Computational notebook: antibody Fv candidates against a single-stranded DNA-binding protein

The target is the single-stranded DNA-binding protein from Erysipelotrichaceae.

Target sequence, its residues written below without a prefix: MINYMMLEGRLINDPQPIKLEKNLKLQFQLEFNYFGNKTGVINCSVWNEKAKELTYLEKGMKIVAAGSLVPLEWDNKKTGLKSHGHEFRITDARKID

Starting design, heavy chain H: and light chain L:, each numbered sequentially: VH: QVQLVQSGAEVKKPGSSVKVSCKASGGSLNDFAISWVRQAPGQGLEWMGWIWPRFDFANYAQKFQGRVIITADESSNTAYMELNSLKSEDTAVYYCAKIAEDIVSEEEAILLPLLDIWGQGTMVTVSS VL: DIVLTQTPLSLPVSLGDQASISCRSSQSLLGNNGDNFLHWYLQKPGQSPKLLIYKASNRFSGVPDRFSGSGSGTDFTLKISRVEAEDLGVYFCSQGMNISSITFGAGTKLELK

Folding the sequences together gives this model.
Amino acid sequence: MINYMMLEGRLINDPQPIKLEKNLKLQFQLEFNYFGNKTGVINCSVWNEKAKELTYLEKGMKIVAAGSLVPLEWDNKKTGLKSHGHEFRITDARKID
Amino acid sequence: QVQLVQSGAEVKKPGSSVKVSCKASGGSLNDFAISWVRQAPGQGLEWMGWIWPRFDFANYAQKFQGRVIITADESSNTAYMELNSLKSEDTAVYYCAKIAEDIVSEEEAILLPLLDIWGQGTMVTVSS
Amino acid sequence: DIVLTQTPLSLPVSLGDQASISCRSSQSLLGNNGDNFLHWYLQKPGQSPKLLIYKASNRFSGVPDRFSGSGSGTDFTLKISRVEAEDLGVYFCSQGMNISSITFGAGTKLELK
Repeated sequence: MINYMMLEGRLINDPQPIKLEKNLKLQFQLEFNYFGNKTGVINCSVWNEKAKELTYLEKGMKIVAAGSLVPLEWDNKKTGLKSHGHEFRITDARKID
Repeated sequence: QVQLVQSGAEVKKPGSSVKVSCKASGGSLNDFAISWVRQAPGQGLEWMGWIWPRFDFANYAQKFQGRVIITADESSNTAYMELNSLKSEDTAVYYCAKIAEDIVSEEEAILLPLLDIWGQGTMVTVSS
Repeated sequence: DIVLTQTPLSLPVSLGDQASISCRSSQSLLGNNGDNFLHWYLQKPGQSPKLLIYKASNRFSGVPDRFSGSGSGTDFTLKISRVEAEDLGVYFCSQGMNISSITFGAGTKLELK
């Protein structure tokens, strides 16, 4: 079963470095186009050695990224129900101009 | 809680190198990131770079790239900053400082680029 | 790079005065989560800098409530409601929007008239 995604997008915030137990996570959001002129935003994560390589990224930079779609769940304290989301777990990326 | 104690003052000749130490106590160096900042006499503060020892990950300010090396030794709980090819304009007090974290849980923290605990500073004088 | 401009560079006061220090950023320091990544440090004479205010308005542990920070985006203010002798020194603003770049203002010297 295939789980693979590639997006060209622009960072809308500076990456946040996160310590999660023994793992380094870099977190940011990408704005991407769909249906020509429409835009969307996706949460992105990069881990460990690839996170170190991508710390140079800044808000406004354009990249081509490849990775997989990862589901997220958390407890919503306002509703008492599980909330659902997704993140783009990037395994490779390149800055473009 | 966490304290940072730096090595003593140094007098250096132009063209040489200096290595300043920063020993942590009250916590393990692997549990946080250390930044280095300098201050020339009568001047402001200038960020040099940082290291996150748990990940063997260092990052340097563009101005110092190629001249500064930031390292850590877990066994001695000590971080180091080495500045090469010294010039008179490198005369300054050099500080190590802990980078703050936003604690999300026992196992998750977000690195927050601000400096909450500072060492006492190390004067480095470069004289011709 | 983000440039921070502090005014004034020197602020002569009498003890008991209210003091106000401005920091202006060349770019917005407002993050996606609503936090402003602008911080204030105090360097007393002969000492290392110490964190005073973080994220524009939060006092660090042990900082007296006569210190307050305000502002958002590009314009920030540090106020001291009644200056005490222990408050004398140089105040620096700093930004930490990006892990790869930390910058400081030039400093404001709070000194007796």

Every structure and every outcome below is a model's computed estimate of binding; nothing here has been measured.

1. The first candidate carries H:F55E + L:N98A, and the model returns a large predicted loss. The starting design stays as the running best. There, H:Phe55 lies against Lys19, Lys22, Asn23 and Leu24, while its backbone hydrogen-bonds to Lys52. The side chain of L:Asn98 hydrogen-bonds to Asp14 and to the backbone of Leu57. With both swaps in place the model finds no dependable binding arrangement, so no new contacts can be read. Glutamate probably suits the spot beside Leu24 poorly because it puts a charge where a greasy side chain sat, but the two swaps cannot be separated.

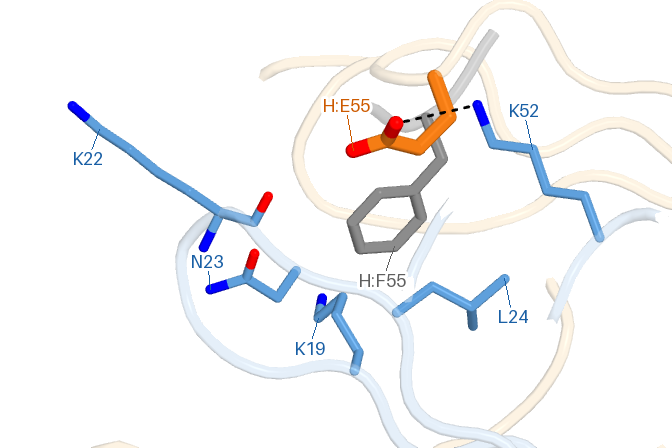
Swap H:F55E with the old side chain in gray, the new one in orange, and target residues Lys19, Lys22, Asn23, Leu24 and Lys52 in blue. These views use one predicted model apiece and draw its polar contacts as dashes; the text counts only contacts that most of the models share.

2. H:E107R + L:S100R is tried next, and the pair is predicted to strengthen binding. It becomes the running best. H:Glu107 sat close to Glu21, negative beside negative; H:Arg107 keeps the backbone-to-backbone hydrogen bond there and adds a salt bridge. L:Ser100 had made one side-chain hydrogen bond to the backbone of Thr55. L:Arg100 instead touches Thr55 and Tyr56, hydrogen-bonds to the backbone of Tyr56 and forms a salt bridge with Glu58. L:Ile99 now reaches Thr55 as well, though L:Asn98 loses both its hydrogen bonds. Opposite charges replacing like charges at Glu21 likely help, but the gain belongs to the pair.

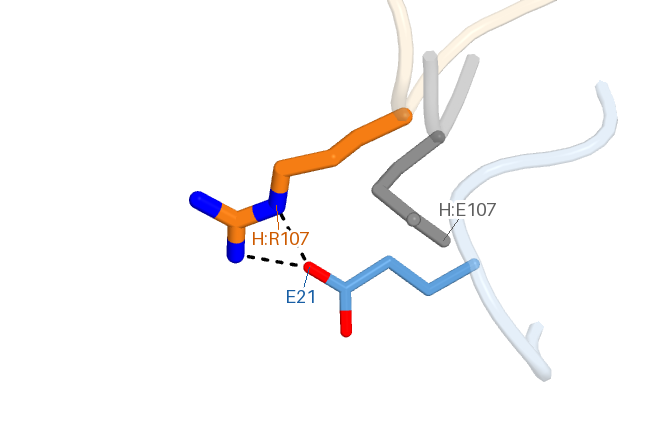
Swap H:E107R beside target residue Glu21.

3. The next candidate combines H:F55Y + H:E101R + H:R107K + L:N32L. It is far less likely to bind, by the model, and is set aside. In the running best, H:Glu101 forms a salt bridge with Lys19, H:Arg107 pairs with Glu21, and L:Asn32 rests on Asn13 and hydrogen-bonds to Gln29. H:Phe55 still covers the stretch from Lys19 to Leu24. None of the four new side chains can be placed reliably against the target. One plausible contributor is H:Arg101, which would set a positive charge where a negative one had met Lys19. With four swaps at once, no single one can be blamed.

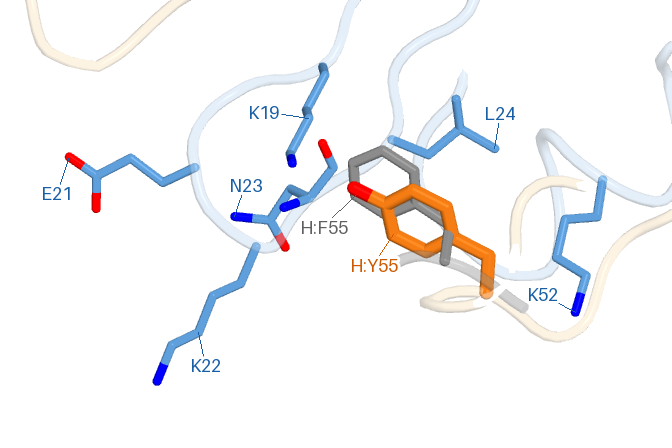
Swap H:F55Y near target residues Lys19, Glu21, Lys22, Asn23, Leu24 and Lys52.

4. Four swaps again: H:E101S + H:A109I + L:G31Y + L:N32T. This candidate is predicted to bind better, and all four carry forward into the running best. H:Ser101 gives up the salt bridge with Lys19 and has no lasting target contact. H:Ile109 keeps the backbone pairing with Lys19 that H:Ala109 made. L:Gly31 had touched nothing; L:Tyr31 covers Asn13, Asp14 and Gln16 and hydrogen-bonds to the backbone of Asp14. L:Thr32 exchanges the hydrogen bond to Gln29 for one to Asn13, and also touches Ile12. Elsewhere, L:Asn98 regains its hydrogen bond to Asp14 and H:Arg54 moves against Lys19 despite their like charges, while H:Asp31 loses its backbone hydrogen bond to Lys19 and L:Arg100 its salt bridge with Glu58. The broad new surface of L:Tyr31 may account for part of the gain.

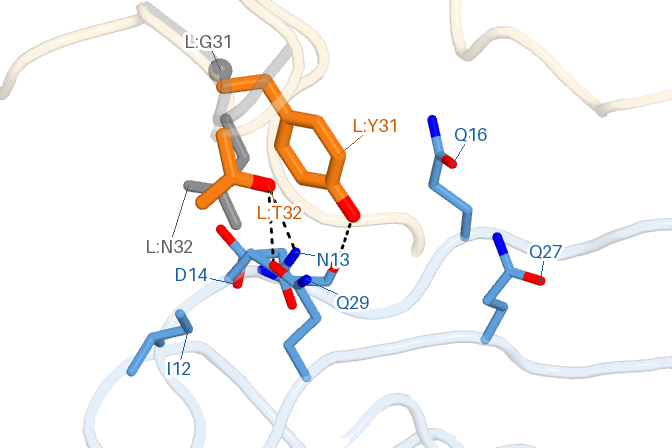
Swaps L:G31Y and L:N32T around target residues Ile12, Asn13, Asp14, Gln16, Gln27 and Gln29.

5. H:R107L + L:Y31G brings a large predicted loss, and the running best is unchanged. H:Leu107 still touches Glu21 and keeps the backbone pairing, but the salt bridge is gone. L:Gly31 restores the original residue and gives up every contact L:Tyr31 had made with Asn13, Asp14 and Gln16. Leucine has no charge with which to answer Glu21, which may be part of the cost; the missing tyrosine may be another.

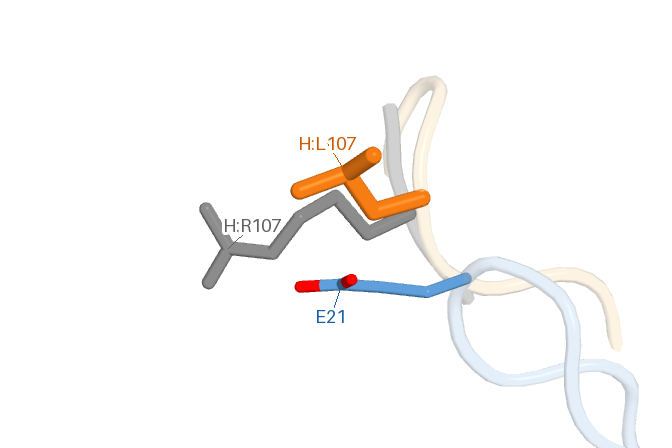
Swap H:R107L beside target residue Glu21.

6. With H:E108F + L:Y31G, the candidate is predicted to bind much worse, so neither swap is kept. H:Phe108 touches the same two residues as H:Glu108 did, Ile18 and Leu20. H:Glu106 even gains a backbone hydrogen bond to Lys19. On the light chain, L:Gly31 again loses the whole patch around Asn13, Asp14 and Gln16, and L:Ile99 drops its contact with Thr55. A glycine, having no side chain to speak of, cannot fill the tyrosine's place, and that is the clearest difference in the contacts, though H:E108F may also contribute.

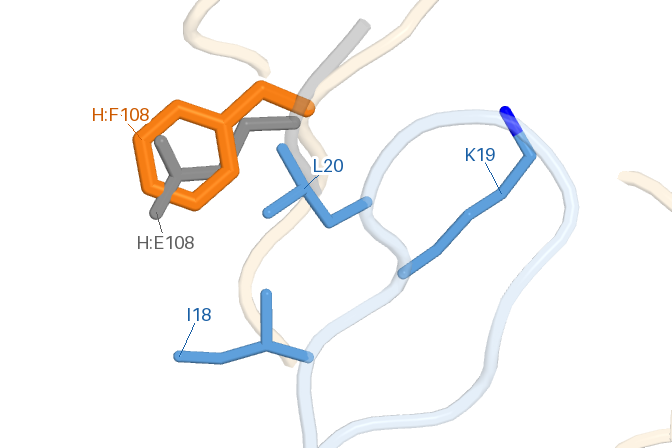
Swap H:E108F near target residues Ile18, Lys19 and Leu20.

7. The candidate H:W52E + L:N98F is predicted to weaken binding severely. It does not replace the running best, in which H:Trp52 spreads over Pro17, Ile18, Lys19 and Leu24, and L:Asn98 touches and hydrogen-bonds to Asp14. The model cannot settle how the altered pair would sit. Glutamate offers neither the size nor the greasy surface of tryptophan, a likely handicap beside Pro17 and Leu24. How much L:N98F adds to the loss is unknown.

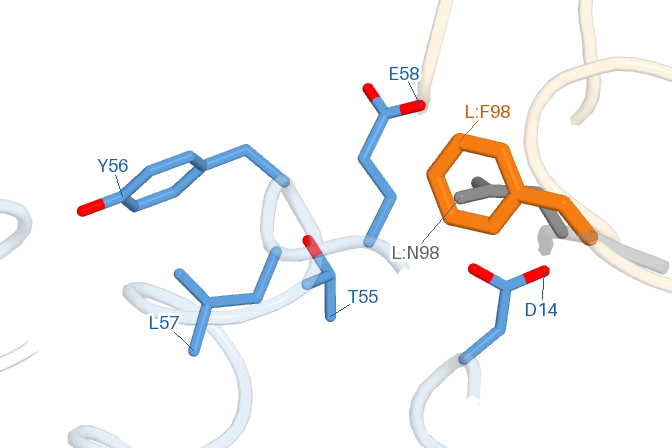
Swap L:N98F near target residues Asp14, Thr55, Tyr56, Leu57 and Glu58.

8. H:F55M + H:I109A + H:I110W + L:I99D gives another large predicted loss, and the running best stands. Before the swaps, H:Phe55 covers Lys19 through Leu24, H:Ile109 pairs through its backbone with Lys19, H:Ile110 rests on Gln16 and Ile18, and L:Ile99 sits against Pro17 and Thr55. Afterward no trustworthy arrangement remains to compare. L:Asp99 would bring a charge up against Pro17, a poor match that may have contributed, but the other three swaps remain equally open to suspicion.

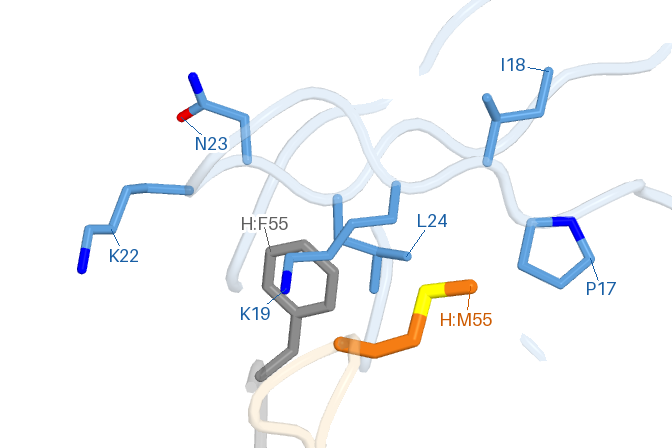
Swap H:F55M near target residues Pro17, Ile18, Lys19, Lys22, Asn23 and Leu24.

9. H:F55Y + H:I109W is less likely to bind, by the model, a plain loss rather than a large one. The running best holds. H:Tyr55 keeps Asn23, Leu24 and the backbone hydrogen bond to Lys52, but no longer touches Lys19 or Lys22. H:Trp109 preserves the backbone pairing with Lys19. Two salt bridges appear, H:Glu108 with Lys25 and L:Arg100 with Glu58. Against them, H:Trp52 leaves Ile18, H:Arg54 leaves Lys19, and H:Arg107 loses its backbone pairing with Glu21. The contacts move in both directions and do not settle which swap costs more.

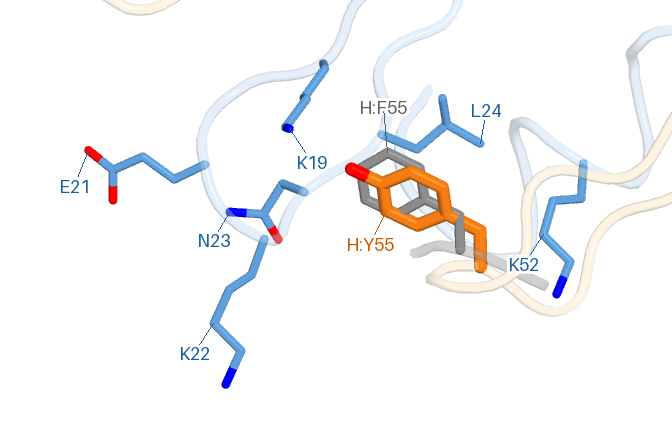
Swap H:F55Y near target residues Lys19, Glu21, Lys22, Asn23, Leu24 and Lys52.

10. For H:I110M + L:F37Y the prediction is essentially level with the running best, and the swaps are not carried forward. H:Met110 touches Gln16 and Ile18 just as H:Ile110 does. L:Tyr37 hydrogen-bonds to Gln16, which L:Phe37 only grazed. H:Glu108 gains a salt bridge with Lys25, while H:Arg107 loses its backbone pairing with Glu21 and L:Arg100 its hydrogen bond to the backbone of Tyr56. Methionine and isoleucine are both greasy and similar in bulk, which fits the unchanged contacts at position 110.

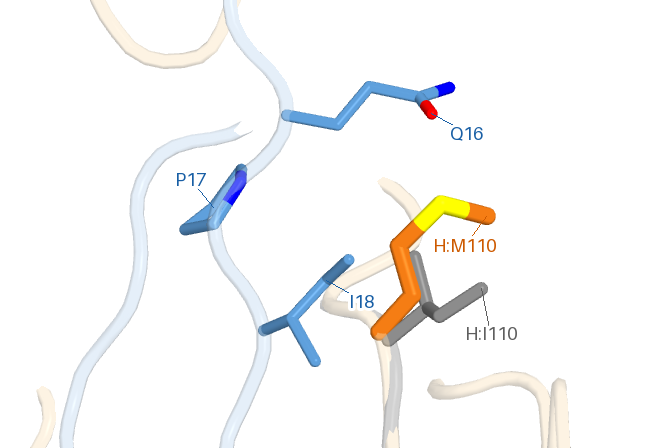
Swap H:I110M near target residues Gln16, Pro17 and Ile18.

11. H:R107N + L:N98D is predicted to bind far worse, and the running best remains. It relies on H:Arg107 for the salt bridge with Glu21 and on L:Asn98 for the hydrogen bond to Asp14. The model offers no reliable placement for either replacement. L:Asp98 would put a negative charge beside the negative Asp14, a probable source of trouble, yet H:Asn107 also gives up the charge that met Glu21, so the loss cannot be divided between them.

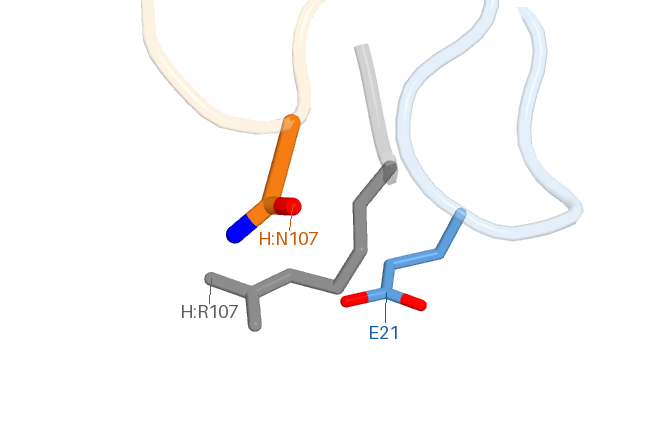
Swap H:R107N laid onto the earlier design's pose, beside target residue Glu21.

12. In H:F57Y + H:N59S, two neighboring positions change, and a predicted loss follows, plain but not large. The running best is retained. H:Phe57 touches Leu24, Lys52 and Thr55; H:Tyr57 keeps the last two but not Leu24. H:Asn59 only brushed Thr55, and H:Ser59 makes no lasting contact. L:Arg100 regains its salt bridge with Glu58, while H:Glu108 loses Ile18. Tyrosine's added polar group may suit Leu24 less well than plain phenylalanine, although the second swap leaves some doubt.

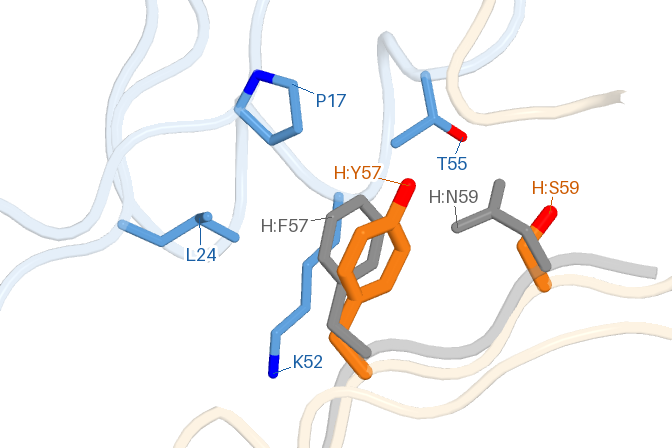
Swaps H:F57Y and H:N59S near target residues Pro17, Leu24, Lys52 and Thr55.

13. H:I110R + H:L115F is predicted to strengthen binding, and both swaps enter the running best. H:Arg110 still lies on Gln16 and Ile18, and now hydrogen-bonds to Gln16. H:Phe115, like H:Leu115 before it, has no lasting target contact. H:Glu108 gains a salt bridge with Lys25. In exchange, H:Trp52 leaves Ile18, H:Arg107 loses its backbone pairing with Glu21 but not its salt bridge, and L:Arg100 loses its hydrogen bond to the backbone of Tyr56. Arginine's polar end, which isoleucine lacks, is a reasonable explanation for the new bond to Gln16; any share due to H:L115F is not visible in the contacts.

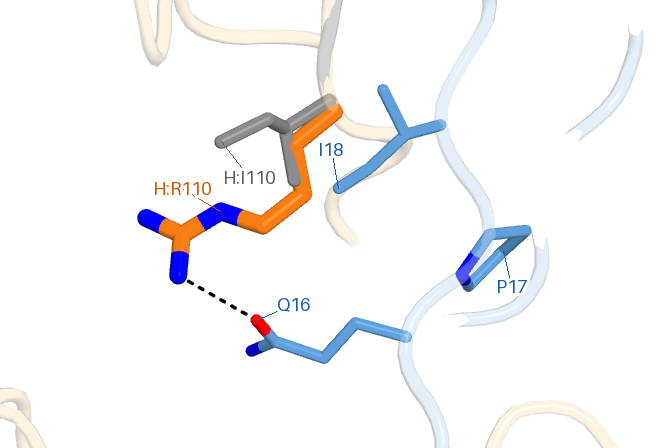
Swap H:I110R near target residues Gln16, Pro17 and Ile18.

14. The candidate H:E108D + H:R110Y + L:N98H + L:I99T suffers a large predicted loss and is not kept. H:Asp108 merely skims Ile18, Lys19 and Leu20, and the salt bridge with Lys25 disappears. H:Tyr110 stays on Gln16 and Ile18 without the hydrogen bond. L:His98 keeps its bond to Asp14 and adds contact with Glu58, whereas L:Thr99 loses Pro17 and only grazes Thr55. H:Ile109 newly touches Lys19, and L:Tyr31 loses a hydrogen bond to Asn13. Aspartate is shorter than glutamate, which may explain the lost reach to Lys25, but the overall drop is shared among four swaps.

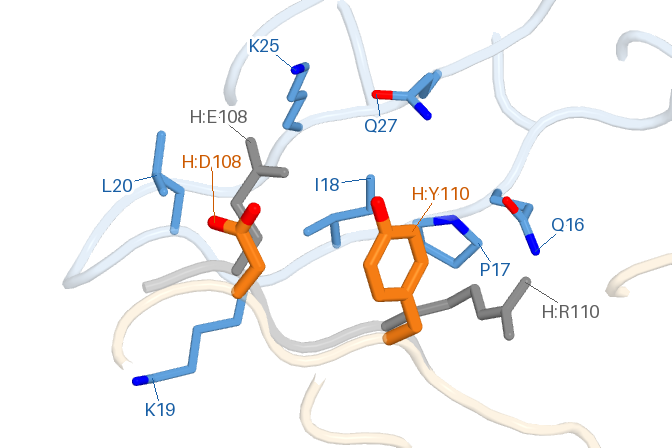
Swaps H:E108D and H:R110Y near target residues Gln16, Pro17, Ile18, Lys19, Leu20, Lys25 and Gln27.

15. H:R54V + H:F55V leaves predicted binding about where it was, so the running best is not replaced. H:Val54 touches Lys19 and Lys22 without the like charge that H:Arg54 brought to Lys19. H:Val55 loses Lys19 but keeps Lys22, Asn23, Leu24 and the backbone hydrogen bond to Lys52. H:Trp52 regains Ile18, and H:Ile109 touches Lys19. Valine is smaller than phenylalanine but still greasy, which fits the contact it keeps with Leu24.

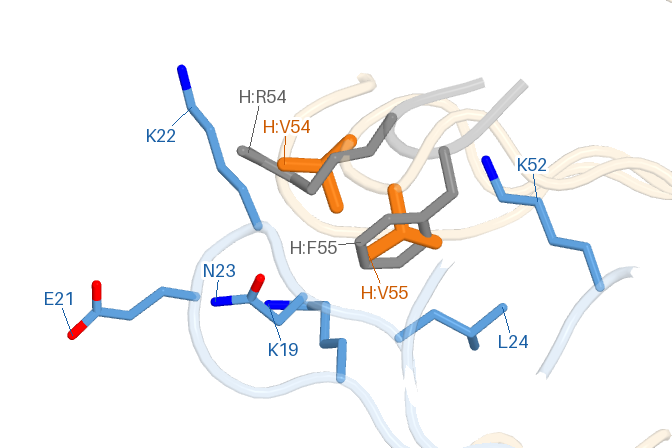
Swaps H:R54V and H:F55V near target residues Lys19, Glu21, Lys22, Asn23, Leu24 and Lys52.

The overall best is the candidate from paragraph 13, with a large predicted gain over the starting design. It combines H:E101S, H:E107R, H:A109I, H:I110R, H:L115F, L:G31Y, L:N32T and L:S100R.

Final design, heavy and light chains: VH: QVQLVQSGAEVKKPGSSVKVSCKASGGSLNDFAISWVRQAPGQGLEWMGWIWPRFDFANYAQKFQGRVIITADESSNTAYMELNSLKSEDTAVYYCAKIASDIVSEREIRLLPLFDIWGQGTMVTVSS VL: DIVLTQTPLSLPVSLGDQASISCRSSQSLLYTNGDNFLHWYLQKPGQSPKLLIYKASNRFSGVPDRFSGSGSGTDFTLKISRVEAEDLGVYFCSQGMNIRSITFGAGTKLELK

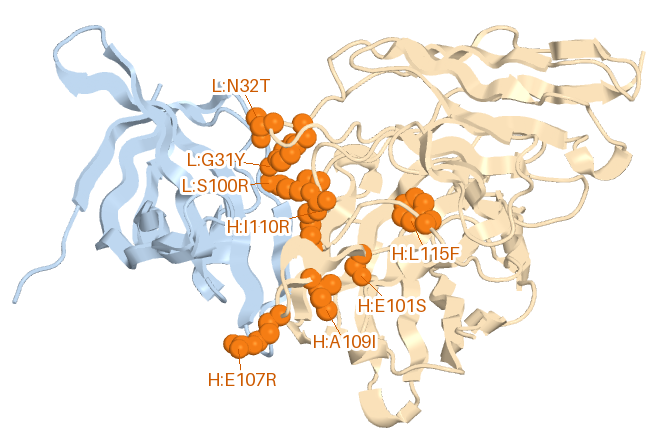
The whole final complex, with the target in pale blue, the binder in pale orange, and the side chains that differ from the start as orange spheres.

What this target wants from a binder, as far as the predictions favor anything, is a greasy heavy-chain surface flanked by well-placed polar and charged groups. Around Pro17, Lys19 and Leu24, they favor keeping H:Trp52 and H:Phe57, and a greasy residue at H:55. Phenylalanine is the safe choice there; valine holds level alongside H:R54V, while glutamate, tyrosine and methionine appear only in losing combinations.

At H:107, facing Glu21, arginine is favored; lysine, leucine and asparagine all fall in candidates with large losses, always with other swaps. H:Glu108 is worth keeping for Ile18, Leu20 and Lys25. At H:110, arginine is favored for Gln16 and Ile18, and methionine matches isoleucine. H:109 meets Lys19 mainly through its backbone, so its side chain is harder to judge.

On the light chain, the predictions favor tyrosine at L:31, since both returns to glycine accompany large losses. They also favor asparagine at L:98 near Asp14, where alanine, phenylalanine, aspartate and histidine all sit in losing combinations. Isoleucine at L:99, against Pro17 and Thr55, looks better kept than exchanged for aspartate or threonine. L:Thr32 and L:Arg100 arrived with gains but were never tested alone.

The things to avoid are a negative charge facing Glu21 or Asp14, a charge in place of the greasy residues near Pro17 and Leu24, and the loss of L:Tyr31. Because every candidate joined at least two swaps, these remain leanings, and single-swap comparisons would be the way to firm them up.